# Nanobody recognition of a bacterial DUF427 domain-containing protein

The target was a bacterial DUF427 domain-containing protein: MSKPRLQPGPDHPITITPTGGRVTVTAGGTVVADTANALTLQEASYPPVQYIPLADVDRSLLTRSDKQTYCPYKGDAGYYSLPGAADAVWEYTDPYDAVAGIRGHVAFYPDKVELRIADRTAAG

The starting nanobody, numbered sequentially along its chain: EVQLVESGGGLVQPGRSLTLSCAASGFTVSDFFMGWYRQAPGKQRELVAAIYRSYIEYADSVKGRFTISRDNAKNSIYLQMNSLRPEDTALYYCAALDHYLPDEYWGQGTQVTVSS

The predicted pose of the binder on its target:
């Protein structure tokens, strides 16, 4: 299958910046991740996405999935499942250069987990 | 529920034209990288044409003969196929790639057969 590749630009900007506050992910009342090192990926007009260092995720809760998807801006995504939530976690393990900062990070589908971000100015 | 429904396939003689349609529901086509793909028997699925905002791409084998278009009001994409050849015979799929919350959506396909 041909894999089209696009570069971010004025028509489709992508930025990655430190979130700057505490990010907590829970699923079914269980803490999946709790980190001060999350990245915020802002893409075009979409809501921001939190990318959490895989090292800050409770790896005992992750089951690797055979699911794969492709993003023309980011590359191939692989997946993990959480207990009771199939394919709830994605990872770009070899991201394209324009989004290289998300390497080693995972993100979560908002309808499959509860993600909370402490306000950076109120996170004291 | 996301759905992609292709239509417009059929049996046609070489040199004739067909228009394929793909009606989308559950998402807005202008937000997604949209494409037409095809798979002939015994071959791998290949990209035919893609559209995203101002980006349009065609496979070399169809340039000048096929045109992709998008109608945002009908939430649909189209493939105008002119000067059809026997080698265009394939099952044609509409696909949508979600680059925000990553996923891929595929239709069931519509058969195009170009034969005398």
């Amino acid at each position: 299958m041909s894999k089209p590749r696009l570069q971010p630009g004025p028509d489709h900007p992508i930025t990655i910046t430190p979130t700057g506050g505490r990010v907590t992910v829970t699923a079914g009342g269980t803490v999946v991740a709790d980190t001060a090192n999350a990245l915020t990926l802002q893409e075009a007009s979409y809501p921001p996405v939190q990318y959490i260092p895989l090292a800050d995720v409770d790896r005992s809760l992750l089951t690797r999935s055979d699911k794969q998807t492709y993003c023309p801006y980011k590359g191939d995504a692989g997946y993990y499942s959480l207990p009771g939530a199939a394919d709830a976690v994605w990872e770009y393990t070899d991201p394209y250069d324009a989004v290289a900062g998300i390497r080693g990070h995972v993100a979560f589908y908002p309808d499959k987990v509860e993600l909370r971000i402490a306000d950076r100015t109120a996170a004291g | 529920e996301v759905q992609l429904v292709e239509s417009g396939g059929g049996l046609v003689q070489p040199g004739r034209s067909l228009t394929l349609s793909c009606a989308a529901s559950g998402f807005t086509v202008s937000d997604f990288f949209m494409g037409w793909y095809r798979q002939a028997p015994g071959k791998q699925r290949e990209l035919v044409a893609a559209i995203y905002r101002s980006y349009i791409e065609y496979a070399d084998s169809v340039k000048g003969r096929f045109t992709i278009s998008r109608d945002n009001a009908k939430n649909s994409i189209y493939l105008q196929m002119n000067s059809l050849r026997p080698e265009d015979t394939a099952l044609y799929y509409c696909a949508a790639l979600d680059h925000y919350l990553p996923d891929e959506y595929w239709g069931q396909g519509t058969q195009v057969t170009v034969s005398s």

Every structure and outcome described here was computed, and none was measured.

## CDR1 and CDR2

The first mutant changed the binder's phenylalanine 33 to valine, in CDR1, and came out ahead in the prediction. The ring had rested against the target's Pro4, Leu6 and Pro72, of which valine kept the prolines. Nearby, binder Leu47 and Ala50 now reached target Lys3 and Pro4, although some contacts lapsed elsewhere. The smaller side chain may have let the target's N-terminal loop settle closer. This mutant became the parent sequence.

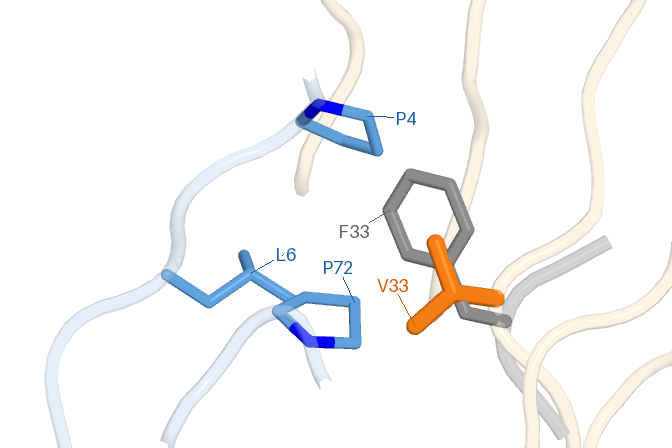
Phenylalanine 33 (gray) to valine (orange), with the target's Pro4, Leu6 and Pro72 in blue. Each close-up shows one of several predicted models, with close polar atoms joined by dashes; the text follows the consensus of the predictions, so the two can differ.

In CDR2, swapping tyrosine 52 to phenylalanine gave higher predicted affinity. The ring stayed against target Tyr73, left Leu6, and exchanged its hydrogen bond to His12 for close packing. Binder Arg53 took up a hydrogen bond to that histidine, which may have made the hydroxyl expendable. The swap was carried forward.

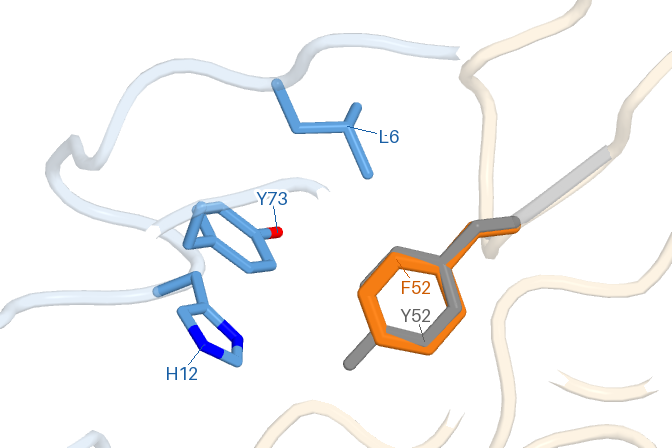
Tyrosine 52 to phenylalanine, with target Leu6, His12 and Tyr73.

Changing arginine 53 to glutamate left predicted affinity about the same. Arginine had formed hydrogen bonds to the target's His12 and the backbone of Asp11, whereas glutamate only grazed them. Those bonds apparently added little, as can happen when water competes for polar groups. The parent sequence was retained.

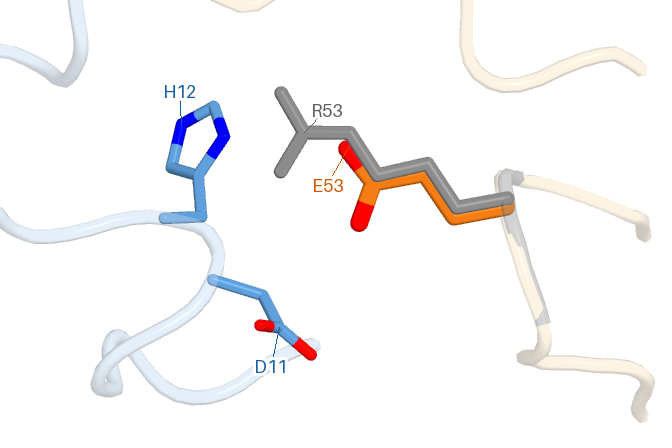
Arginine 53 to glutamate, with target Asp11 and His12.

## CDR3 beside the target's Tyr46

With tyrosine 100 changed to glycine, the binder came out far behind in the prediction. The tyrosine had lain against target Tyr46, Pro47 and Val49, a patch that glycine left almost uncovered. Binder Asp98 also came near the like charge of target Glu43, and Val33 and Phe52 lost some packing. Removing the side chain probably cost both buried surface and loop rigidity, and the swap was dropped.

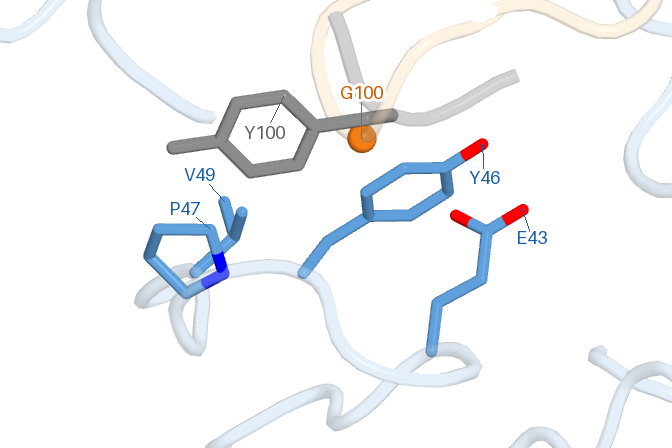
Tyrosine 100 to glycine, with target Glu43, Tyr46, Pro47 and Val49.

Taking tyrosine 100 to valine put the mutant ahead in the prediction. Valine gave up target Pro47 and Val49 and sat against Glu43 and Tyr46, while binder Asp31 gained a hydrogen bond to Tyr46. A compact, branched side chain seemed to supply enough nonpolar surface, perhaps while restraining the loop as glycine could not. Val100 joined the parent sequence.

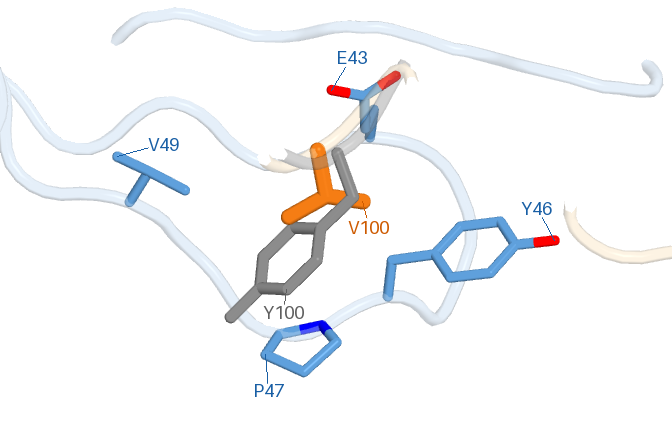
Tyrosine 100 to valine, with target Glu43, Tyr46, Pro47 and Val49.

## Around the target's Leu6

Returning valine 33 to phenylalanine made predicted affinity much lower. The ring added target Pro4 to valine's contacts with Leu6 and Pro72, but binder Leu47, Ala50 and His99 lost their packing against target Ser2, Pro4 and His12, respectively. Bulk here appeared to win contact at the expense of other residues, and Val33 stayed.

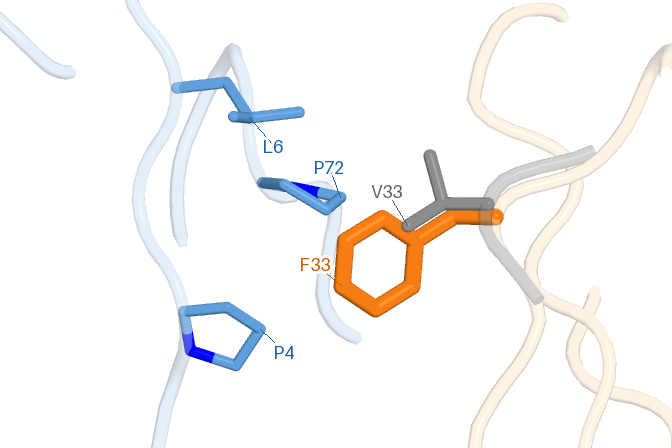
Valine 33 to phenylalanine, with target Pro4, Leu6 and Pro72.

The swap of phenylalanine 52 to threonine came out far behind in the prediction. In this parent sequence the ring spanned target Leu6, His12 and Tyr73, whereas threonine scarcely reached Leu6. Binder Arg53 lost its hydrogen bonds as well. Threonine was probably too short to bridge these target loops, and Phe52 was kept.

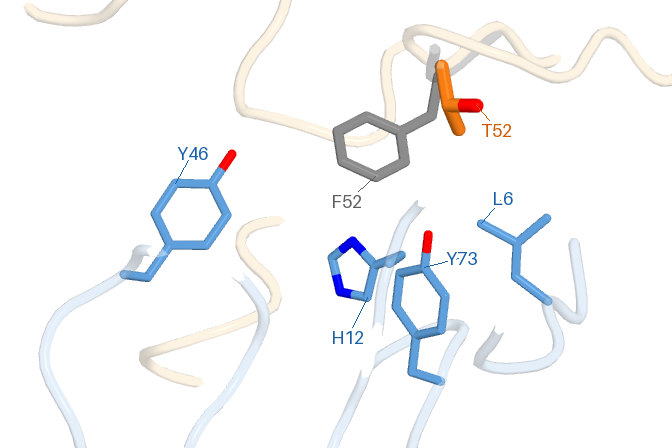
Phenylalanine 52 to threonine, with target Leu6, His12, Tyr46 and Tyr73.

## CDR3 against the target's Glu43 and Tyr46

When valine 100 was changed to asparagine, predicted affinity was lower. Asparagine kept contact with target Tyr46 and made a hydrogen bond to the backbone of Pro47, but no longer lay against Glu43. The bond from binder Asp31 to Tyr46 also disappeared. The new bond may not have repaid these losses and the cost of stripping water from an amide. The swap was set aside.

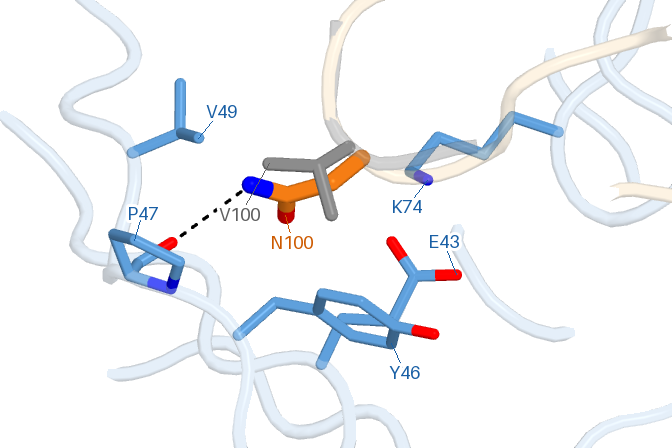
Valine 100 to asparagine, with target Glu43, Tyr46, Pro47, Val49 and Lys74.

Changing valine 100 to lysine also left the mutant behind in the prediction. Lysine touched target Tyr46 but lost the packing with Glu43 and formed no salt bridge to it, and binder Asp31 again lost its hydrogen bond. A flexible, charged chain seemed a poorer match than a short nonpolar one, and valine remained.

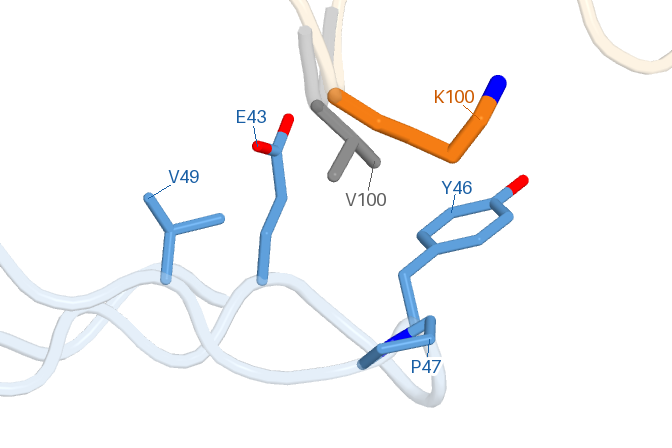
Valine 100 to lysine, with target Glu43, Tyr46, Pro47 and Val49.

## CDR2 along the target's N-terminal loop

The mutant taking tyrosine 55 to aspartate came out level in the prediction. Aspartate met target Leu6 as tyrosine had. Binder Glu57 gained a hydrogen bond to the backbone of target Arg5, while CDR3 lost some packing. Either the ring mattered little or these changes cancelled, and the parent sequence stood.

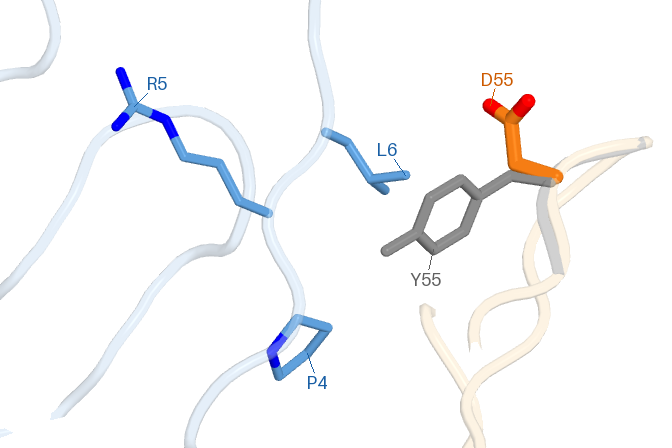
Tyrosine 55 to aspartate, with target Pro4, Arg5 and Leu6.

Shortening glutamate 57 to aspartate made no clear difference to predicted affinity. Glutamate had only brushed target Lys3, Pro4 and Arg5, and aspartate made no lasting contact. There was presumably little to lose at this edge, and the swap was not kept.

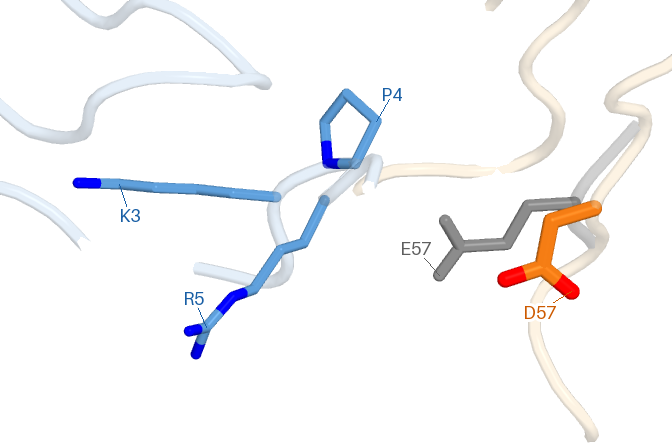
Glutamate 57 to aspartate, with target Lys3, Pro4 and Arg5.

## The target's Trp90 and Pro4 surfaces

In CDR3, changing proline 102 to isoleucine gave much lower predicted affinity. Proline had nestled against target Ala77, Trp90 and Tyr109, with its backbone hydrogen-bonded to Thr69 and Tyr79. The mutant could not be placed reliably on the target, so its contacts offered no explanation. The proline ring may have held the backbone in shape for those bonds, and it was retained.

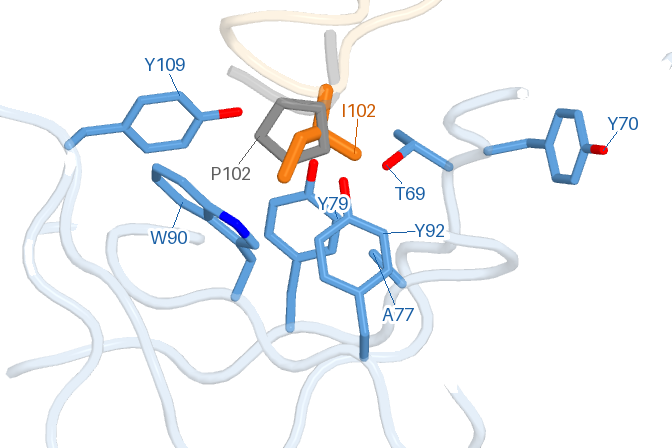
Proline 102 to isoleucine, with target residues including Thr69, Ala77, Tyr79, Trp90 and Tyr109.

Enlarging alanine 50 to isoleucine, in CDR2, put the binder far behind in the prediction. Both side chains touched target Pro4, and the only contact lost was between binder framework residue Leu47 and target Ser2. Crowding of the N-terminal loop was plausible, although the contacts did not explain so large a drop. Alanine stayed.

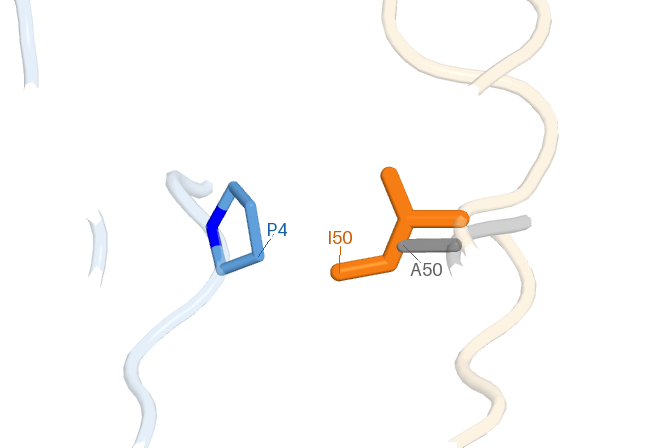
Alanine 50 to isoleucine, with target Pro4.

For proline 102 to glutamate, predicted affinity was much lower. As with isoleucine, no dependable bound arrangement emerged to compare with proline's fit beside target Trp90. Since a nonpolar and a charged replacement both fared badly, proline's shape and backbone constraint were the likely requirement. The parent sequence was unchanged.

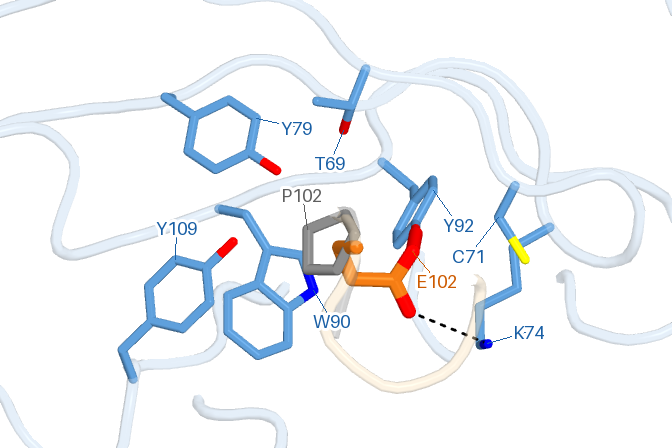
Proline 102 to glutamate, with target residues including Thr69, Tyr79, Trp90 and Tyr109.

## Around the target's His12

The swap of arginine 53 to glutamate, now made in the parent sequence carrying Val100, again came out level in the prediction. Glutamate lost arginine's contacts with target Asp11 but lay against His12 and hydrogen-bonded to it, while binder His99 lost its own contact with His12. The sign of the charge seemed unimportant, and arginine remained.

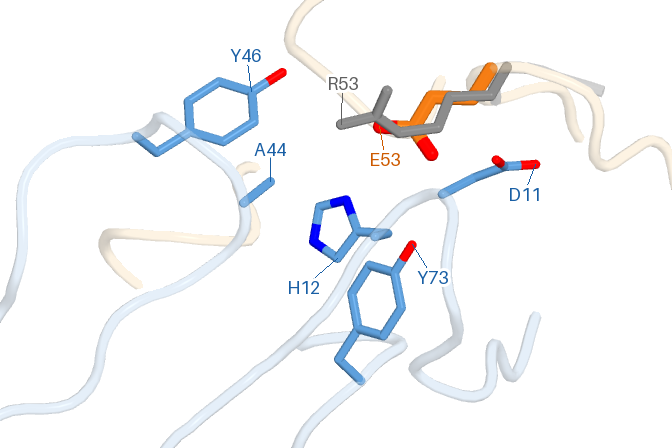
Arginine 53 to glutamate, with target Asp11, His12, Ala44, Tyr46 and Tyr73.

With arginine 53 changed to histidine, predicted affinity was essentially unaltered. Histidine gave up the bonds to target Asp11 and His12 and merely skimmed Tyr46, further suggesting that those bonds were dispensable. The swap was not carried forward.

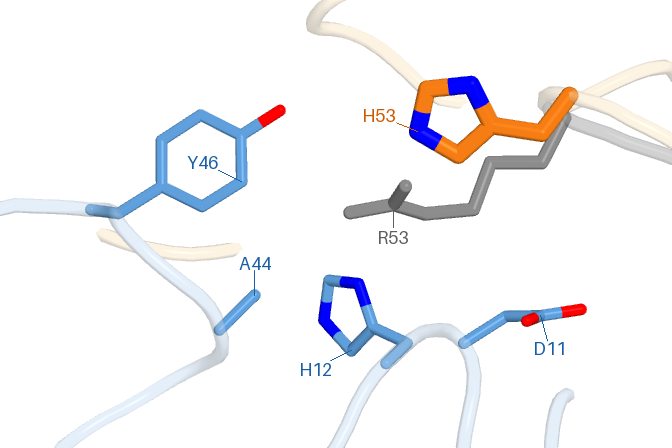
Arginine 53 to histidine, with target Asp11, His12, Ala44 and Tyr46.

The CDR3 mutant taking histidine 99 to arginine came out far behind in the prediction. Histidine had sat among target His12, Glu43, Tyr46 and Tyr73, with a hydrogen bond to Glu43. Arginine kept the aromatic neighbours and the bond from its backbone to target Lys74, but lost Glu43 and bonded to Tyr46 instead. Binder Asp31 and Arg53 lost their bonds to target Tyr46 and His12. The site probably suited a compact polar ring better than a long cation, despite the nearby acid, and His99 was kept.

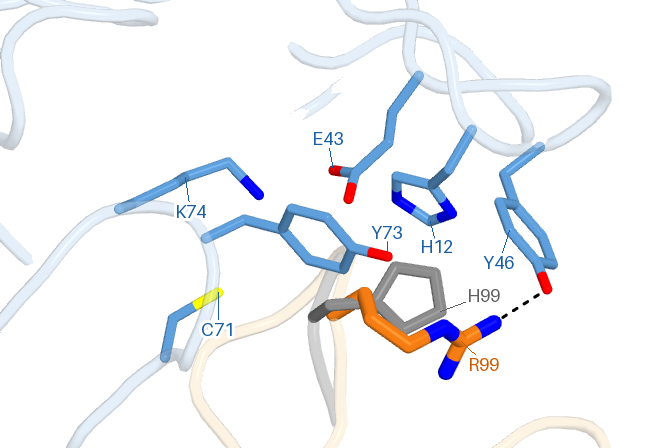
Histidine 99 to arginine, with target His12, Glu43, Tyr46, Cys71, Tyr73 and Lys74.

## The whole interface

The best design combined phenylalanine 33 to valine, tyrosine 52 to phenylalanine and tyrosine 100 to valine. Its predicted affinity was much higher than that of the starting nanobody, and its interface was modelled with confidence.

Its sequence was: EVQLVESGGGLVQPGRSLTLSCAASGFTVSDFVMGWYRQAPGKQRELVAAIFRSYIEYADSVKGRFTISRDNAKNSIYLQMNSLRPEDTALYYCAALDHVLPDEYWGQGTQVTVSS

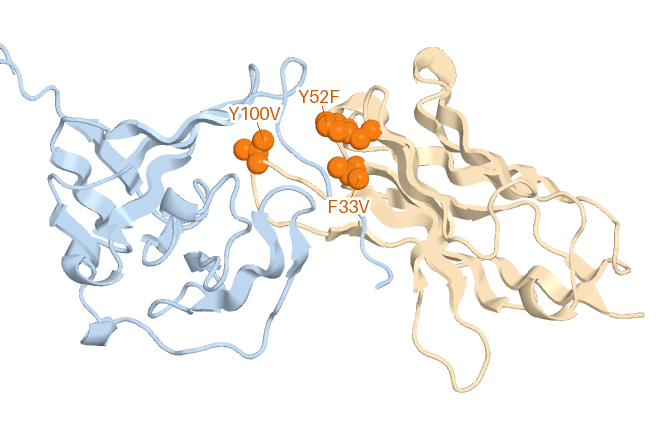
The final complex, with the target in pale blue, the binder in pale orange and the side chains that differ from the start as orange spheres.

The predictions favored a binder anchored by His99 among the target's Glu43 and its aromatic neighbours, by Pro102 beside target Trp90, and by an aromatic ring at position 52, preferably phenylalanine, across target Leu6, His12 and Tyr73. Around these they favored small nonpolar side chains: Val33 and Ala50 against the target's N-terminal loop, and Val100 against its Tyr46. Binder positions 53, 55 and 57 tolerated the swaps tried without gaining from them, while other contact residues, such as Leu97 and Leu101, were never varied.

The changes to avoid, by the same predictions, were added bulk at 33 or 50, loss of the ring at 52, arginine at 99, glycine, asparagine or lysine at 100, and replacement of the proline at 102.